# Sequence changes in a nanobody against a YCII-related domain-containing protein

The target is a YCII-related domain-containing protein from Micrococcales.

Target sequence: MALFAVQYTYTDDADLVATFRPEHREFLSALHAEGTLLLSGPLGGTPGGLLVLTAESDAAALAALDADPFLRESVIVDRVAREWTVVIGEVPGA

Starting nanobody, numbered sequentially along the chain: DVQLQASGGGSVQAGGSLRLSCVASQNVSDFILLGWYRQVPGSQRERVALIHKGKLYYAGSVEGRFTISRDNAKNSIYLQMNNLKPEDSAVYYCRALDSSSYWGQGTQVTVSS

Co-folded model of the target and the binder:
């Protein structure tokens, strides 16, 4: 198990993002409760989000997120997973 | 308590057309989002087309072939499907959203080559 940073890029359609945010947060809250997702939050600037989770690989990290309603509804227009090594500081629950 | 009744599915040869209908138990103008989704067994439900705050959205695989519309007088949502392909075979579900999400029971579309 390693830590992965997953960056979402969202559509410019802010109304679409807002409409599906409750389902998206419900999905992420369930992943957090089961221990897979450690942190999640919106990024400034270009609409998007940053997620930190545990997985076996970058492919497994994305697979864990495939049921995200934001992906189904094309709120997510791009996503990238990269293994992340903490050098300074700590991630809670990691 | 909103009910959605989907119909219009069936079997058709590739290149054919079908029109799906979905009748709501209340005014379709009351919803912020109306849509059609589809699902093949073992897969996640896929968004096909939406009406959201006056904007129309289509999945890339159906753009130019499918048209979503509504008729407020009949409390109905439609999906006109032209130039159908075997990969369009699925159960199609209509959806309406306000503070809650409501789904129709589904209607089967089967496209043979």
């Amino acid at each position: 198990m390693a830590l992965f940073a997953v960056q979402y890029t969202y559509t410019d359609d802010a109304d679409l993002v807002a409409t599906f945010r409750p389902e998206h947060r419900e999905f992420l809250s369930a992943l957090h409760a089961e221990g897979t997702l450690l942190l999640s939050g919106p990024l400034g600037g270009t609409p998007g989000g940053l997620l930190v989770l545990t997985a076996e690989s970058d492919a497994a990290a994305l697979a864990a997120l495939d049921a995200d309603p934001f992906l189904r509804e094309s709120v997510i227009v791009d996503r990238v997973a990269r293994e992340w090594t903490v050098v300074i500081g700590e991630v809670p629950g990691a | 308590d909103v009910q959605l009744q989907a119909s219009g599915g069936g079997s058709v040869q590739a290149g054919g057309s079908l029109r799906l209908s979905c009748v709501a138990s209340q005014n379709v103008s009351d919803f912020i989002l109306l849509g059609w989704y589809r699902q093949v067994p073992g897969s996640q439900r896929e968004r096909v087309a939406l009406i959201h705050k006056g904007k129309l959205y289509y999945a890339g695989s159906v753009e130019g072939r499918f048209t979503i519309s509504r008729d407020n007088a009949k409390n109905s949502i439609y999906l006109q499907m032209n130039n159908l392909k075997p990969e369009d075979s699925a159960v199609y579900y209509c959806r309406a959203l306000d503070s809650s999400s409501y789904w129709g029971q589904g209607t089967q579309v089967t496209v043979s080559s």

All structures and binding outcomes described here are computed predictions, and none comes from an experiment.

## 1. L33S/L97I

The first candidate, L33S/L97I, ranks lower than the starting design, which remains the incumbent. In CDR1, L33 rests against target F20, and serine gives up that contact. In CDR3, isoleucine reaches F20, whereas L97 only grazed target T19. The new contact may not make up for placing a polar residue beside the aromatic ring, although the two effects cannot be separated.

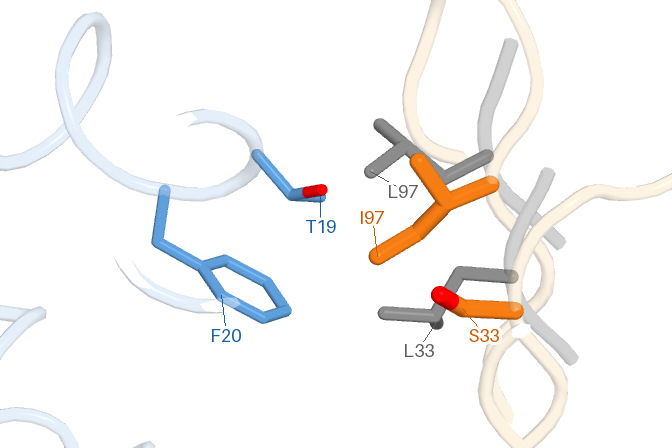
L33S/L97I, with old side chains in gray, new ones in orange and target T19 and F20 in blue. In every panel, a dashed line is a polar contact in that particular model; the discussion ignores those that don't recur across predictions.

## 2. L50S

L50S, in CDR2, is predicted to be advantageous and is carried forward. The leucine made only marginal contact with target L16, and serine has no lasting partner. The gains lie elsewhere: binder R47 forms a hydrogen bond to target S74, and binder L97 settles against target F20. Removing bulk at position 50 plausibly lets the surrounding residues fit better.

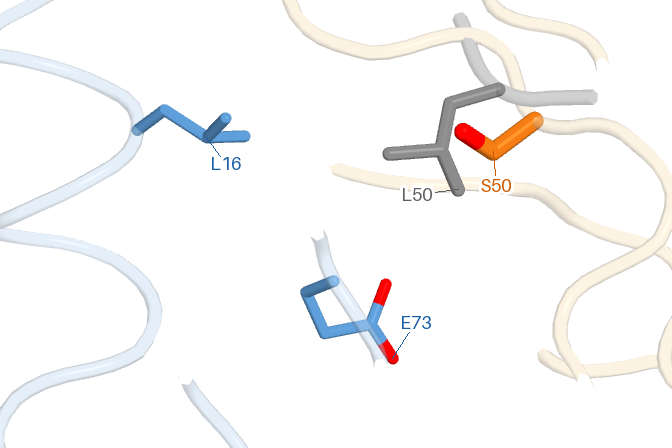
L50S, shown with target L16 and E73.

## 3. I32K/R95K

With I32K/R95K the modelled interaction gets stronger, and this candidate becomes the incumbent. In CDR1, K32 lies against target T19, which isoleucine only brushed. In CDR3, K95 keeps the arginine's salt bridges to target E23 and E73, and remains near the like charge of target R72.

Binder Q44, L97 and W103 gain contacts with target D66, T19 and R72, respectively, while binder K53 loosens from target D15. The benefit may come from this broader packing, but neither change can be credited alone.

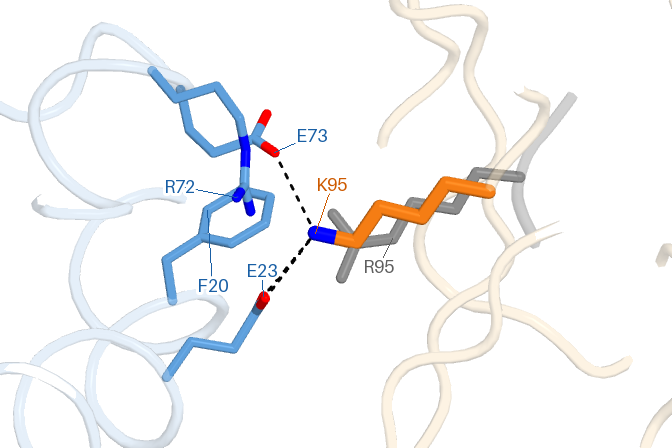
R95K, shown with target F20, E23, R72 and E73.

## 4. K53L/S101V

K53L/S101V is expected to be a much weaker binder than the incumbent. K53 in CDR2 and S101 in CDR3 lightly touch target D15 and E23, respectively, and the candidate cannot be placed reliably on the target. Such slight contacts explain little, though hydrophobic side chains probably make poor neighbors for these carboxylates.

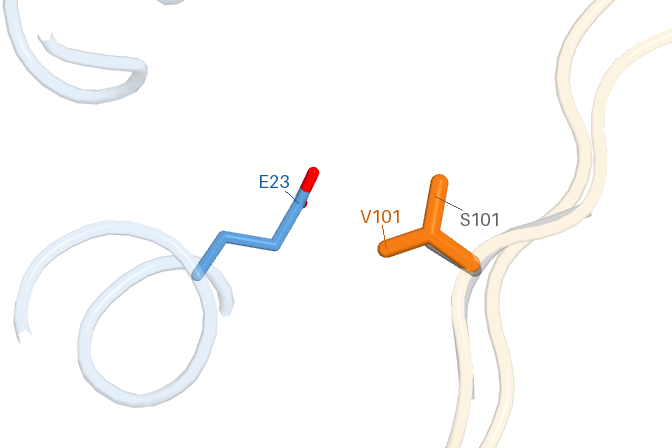
S101V laid onto the incumbent's pose, with target E23.

## 5. K32E/L97F

K32E/L97F ranks far lower. In the incumbent, K32 meets target T19, and L97 covers both T19 and F20. No dependable binding mode emerges for the candidate. Glutamate may be repelled by a helix that carries target D15 and E23, or phenylalanine may be too bulky for the leucine's place.

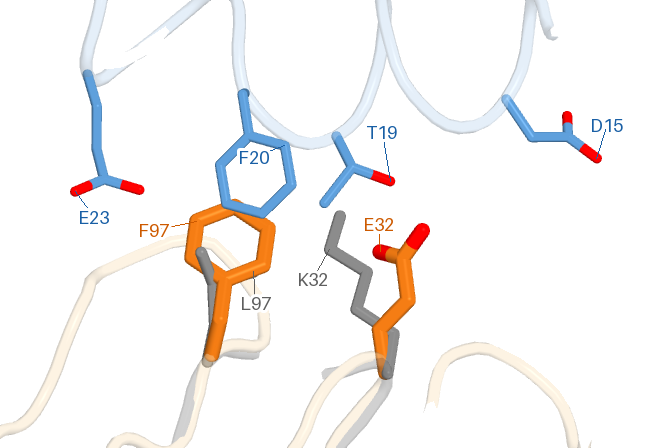
K32E/L97F laid onto the incumbent's pose, with target D15, T19, F20 and E23.

## 6. K53S/K95S/S101N

The triple change K53S/K95S/S101N is predicted to be severely damaging. It removes the lysine that bridges target E23 and E73, along with the one near target D15, and alters a minor contact with E23. The candidate's placement is uncertain. Losing positive charge opposite an acidic surface is a plausible cause, but no single change is isolated.

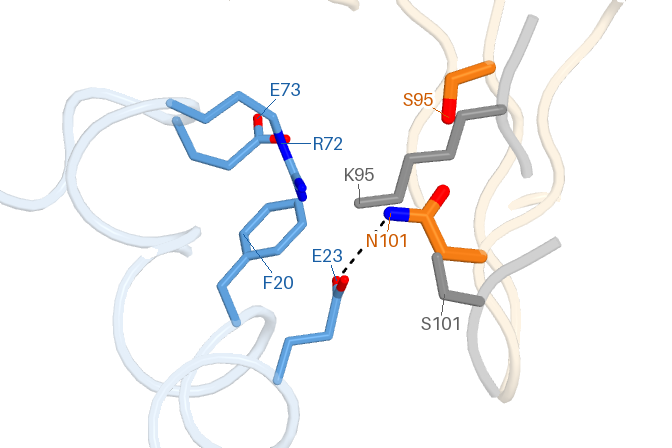
K95S/S101N, shown with target F20, E23, R72 and E73.

## 7. H52I/Y57F/S101D

H52I/Y57F/S101D is far inferior by the score. In the incumbent's CDR2, H52 sits against target D15, L16 and T19 and hydrogen-bonds to T19, while Y57 has no persistent contact. Isoleucine cannot supply that hydrogen bond, and D101 would put a negative charge near target E23. Either could contribute, though the modelled complex is too uncertain to tell.

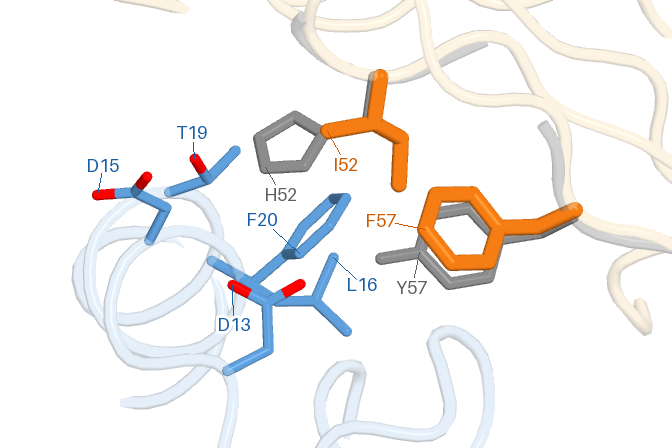
H52I/Y57F laid onto the incumbent's pose, with target D13, D15, L16, T19 and F20.

## 8. L97S

With L97S alone, the modelled interaction gets much weaker. The leucine lies across target T19 and F20, and without it the nanobody finds no well-defined position. Serine is probably too short and polar to replace that packing in this incumbent.

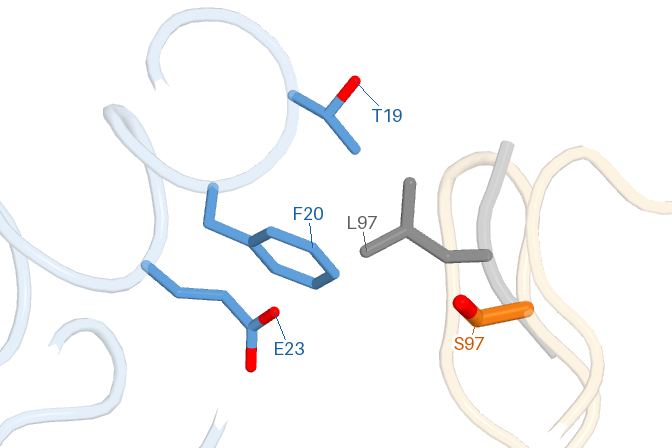
L97S, shown with target T19, F20 and E23.

## 9. L33G/Y57G

L33G/Y57G ranks far below the incumbent. It deletes the L33 side chain, which contacts target F20, and the Y57 ring, which has no regular partner at this stage. No trustworthy complex results. Lost packing may be responsible, and two glycines may also make CDR1 and CDR2 too flexible.

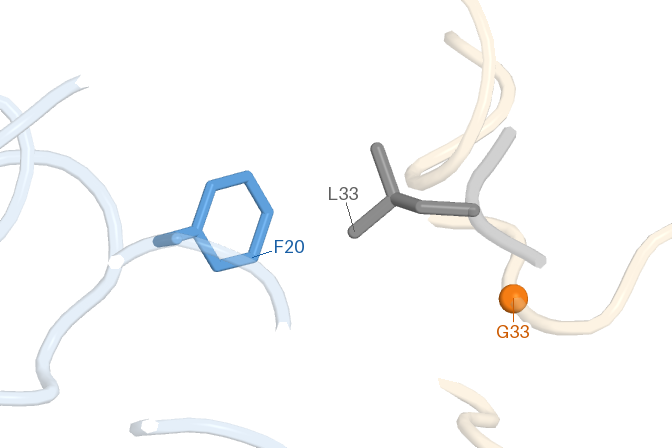
L33G, shown with target F20.

## 10. K95D

The charge reversal K95D is predicted to be highly damaging. K95 pairs with target E23 and E73, so aspartate would replace attraction with repulsion from both. This probably outweighs any benefit from nearby target R72, although the candidate's own contacts cannot be assigned.

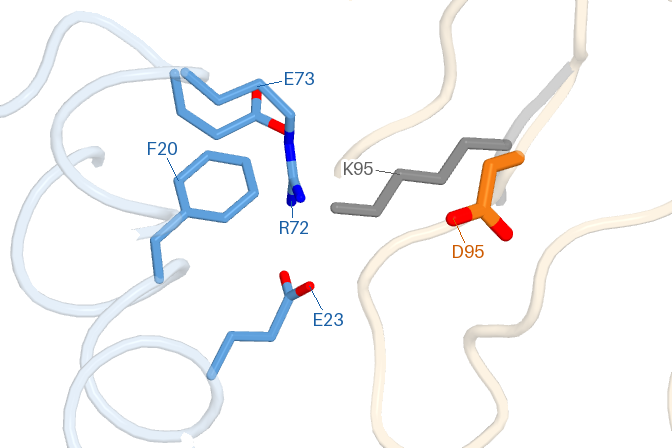
K95D laid onto the incumbent's pose, with target F20, E23, R72 and E73.

## 11. K53Y/S101G

A much weaker binder is expected from K53Y/S101G. The original residues only skim target D15 and E23, and the candidate has no reliable placement, so contacts do not explain the size of the drop. As in candidates 4 and 6, binder positions 53 and 101 change together, leaving open which one matters.

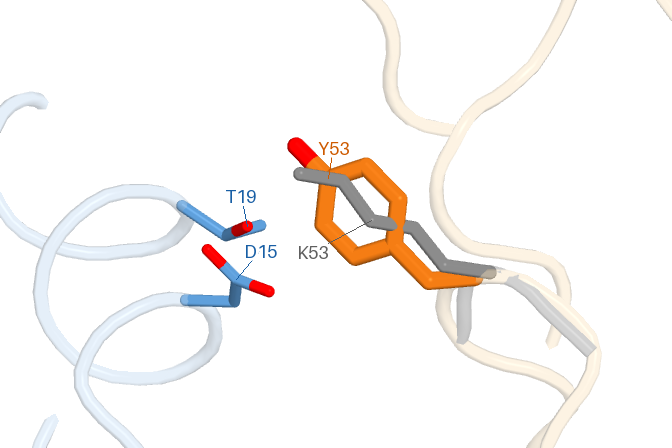
K53Y laid onto the incumbent's pose, with target D15 and T19.

## 12. S50L

S50L restores the starting residue and ranks far lower. Leucine regains its glancing contact with target L16, while the hydrogen bond from binder R47 to target S74 disappears. This mirrors candidate 2 and suggests that leucine fits poorly here among the incumbent's other side chains.

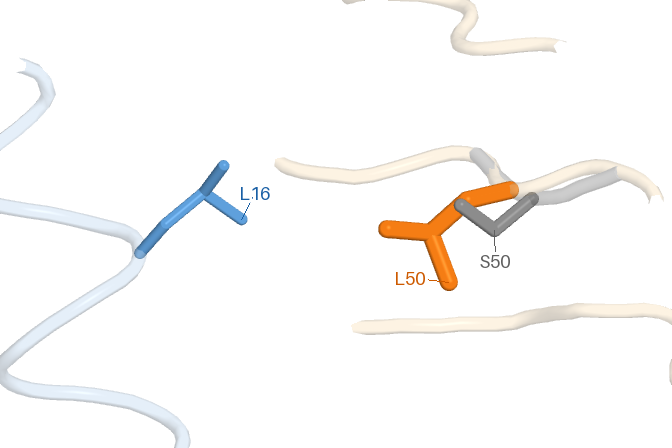
S50L, shown with target L16.

## 13. L33T/H52Q

L33T/H52Q makes the modelled interaction much weaker. The nanobody adopts a different pose, in which position 33 leaves target F20 and position 52 leaves target D15, L16 and T19. Both new residues meet target V77, and Q52 hydrogen-bonds to target T11 and the backbone of target S74. These contacts apparently do not compensate for those lost along the helix.

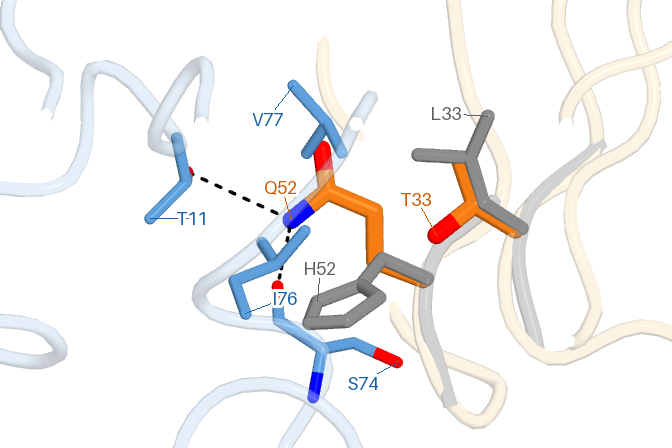
L33T/H52Q, with the incumbent laid onto the new pose beside target T11, S74, I76 and V77.

## 14. L33K/H52E

By the score, L33K/H52E is greatly inferior. Lysine would bring a charge to the hydrophobic contact with target F20, and glutamate would replace the histidine's packing and hydrogen bond with an acid beside target D15. Both are plausible mismatches, but the candidate yields no credible binding mode in which to check them.

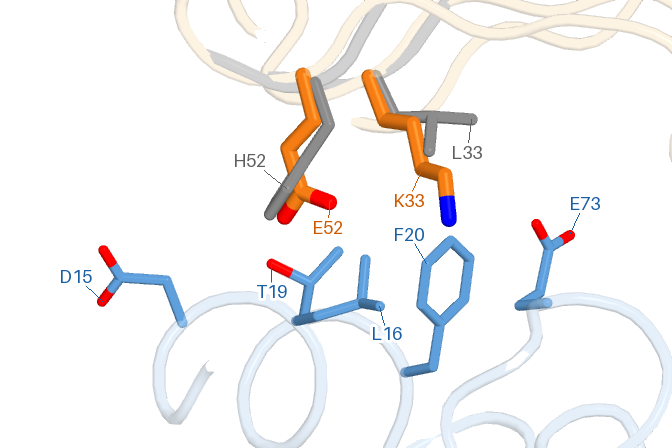
L33K/H52E laid onto the incumbent's pose, with target D15, L16, T19, F20 and E73.

## 15. S29E/L33A/S50L

S29E/L33A/S50L ranks higher and becomes the incumbent. Position 29, in CDR1, makes no sustained contact before or after. A33 only grazes target F20, and L50 now takes over the packing against that ring. Binder K53 regains its contact with target D15, while binder R47 loses its bond to target S74 and binder L97 leaves target T19.

S50L alone was predicted to be very damaging, so its effect depends on the accompanying changes. A likely reading is that leucines at 33 and 50 crowd each other, and alanine makes room for L50 to reach F20. A contribution from S29E cannot be excluded.

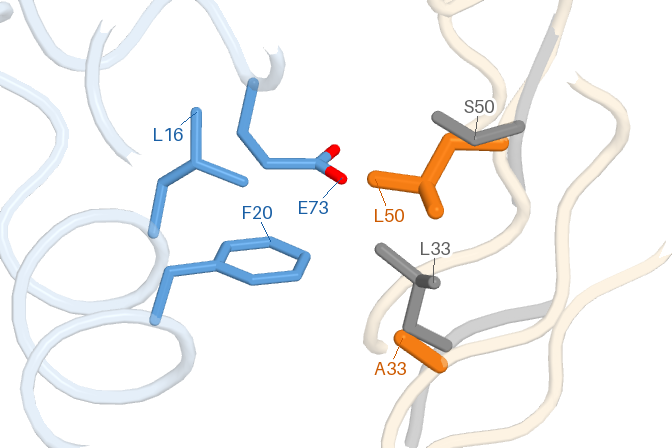
L33A/S50L, shown with target L16, F20 and E73.

## 16. S100D

S100D is predicted to be tolerated, ranking about level with the incumbent, and is not adopted. Neither serine nor aspartate at this CDR3 position engages the target, which probably explains why the added charge matters little.

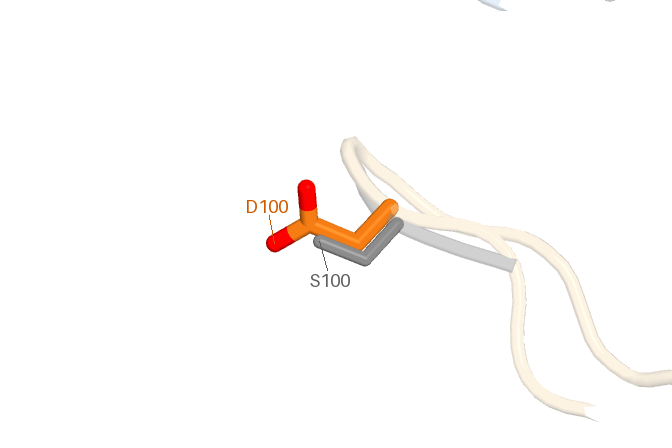
S100D, with no target residue near enough to be drawn.

## 17. K95N/L97S/S99D

K95N/L97S/S99D leaves the modelled interaction about as strong as before, and the incumbent stays. N95 loses the salt bridges to target E23 and E73, but also removes a like charge from beside target R72. S97 keeps only a trace of contact with target F20, and D99 brushes target P22, where serine had no partner.

Meanwhile, binder A33 closes against F20 and binder S101 against E23. These contacts and the relieved repulsion may offset the losses.

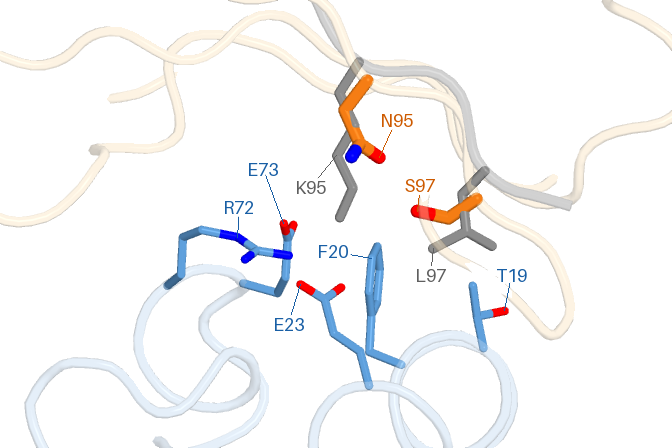
K95N/L97S, shown with target T19, F20, E23, R72 and E73.

## 18. L97S

L97S, now made alone in the current incumbent, is predicted to be strongly damaging. It removes the leucine that rests on target F20, and the complex becomes poorly defined, as in candidate 8. Its tolerance in candidate 17 therefore appears to depend on K95N, S99D or both.

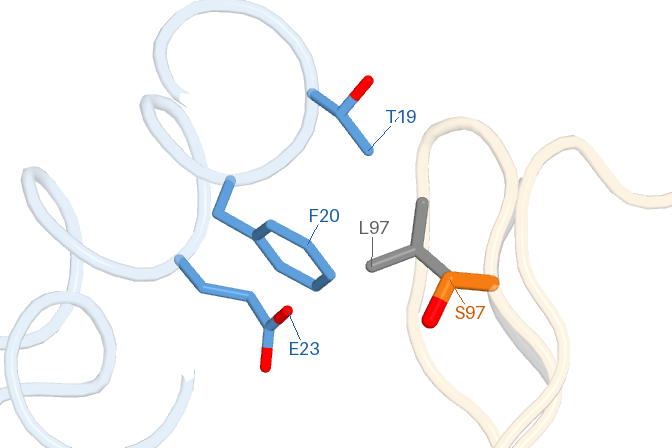
L97S laid onto the incumbent's pose, with target T19, F20 and E23.

## Final design

The best design is candidate 15, which ranks far higher than the start. It carries S29E/I32K/L33A/R95K, with position 50 back at its original leucine.

Final sequence: DVQLQASGGGSVQAGGSLRLSCVASQNVEDFKALGWYRQVPGSQRERVALIHKGKLYYAGSVEGRFTISRDNAKNSIYLQMNNLKPEDSAVYYCKALDSSSYWGQGTQVTVSS

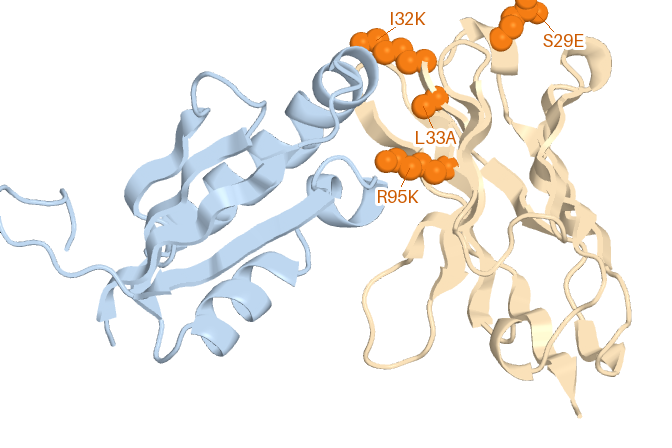
The final complex, with the target in pale blue, the binder in pale orange and side chains that differ from the start as orange spheres.

## What the predictions favor

The final interface is modelled with confidence, and its hydrophobic center is target F20, covered by binder L50 and L97. The predictions favor one leucine between binder positions 33 and 50, paired with a small residue: L33 with S50 or, in the best design, A33 with L50. Candidates with serine, glycine, threonine or lysine at 33 all rank lower, though each carries a second change. Leucine is preferred at 97, where serine is tolerated only alongside other CDR3 changes.

Around this center, the acidic target favors positive charges and hydrogen-bond donors. In CDR2, H52 lies against target D15, L16 and T19 and bonds to T19, K53 pairs with D15, and K55 and Y57 engage target D13. In CDR3, K95 bridges target E23 and E73, and S101 bonds to E23. Framework residues, never varied here, complete the site: Y37 and R47 bond to target E73, Y37 and W103 lie against target R72, and Q44 meets target D66 and A67.

The predictions argue against an acid at binder position 95 and, less directly, at 32, 52 and 101, whereas acids are accommodated at the peripheral positions 29, 99 and 100. They also disfavor replacing H52, or K53 and S101 together, although that evidence comes from combined changes. Above all, they favor keeping target F20 covered by nonpolar side chains whose sizes suit one another.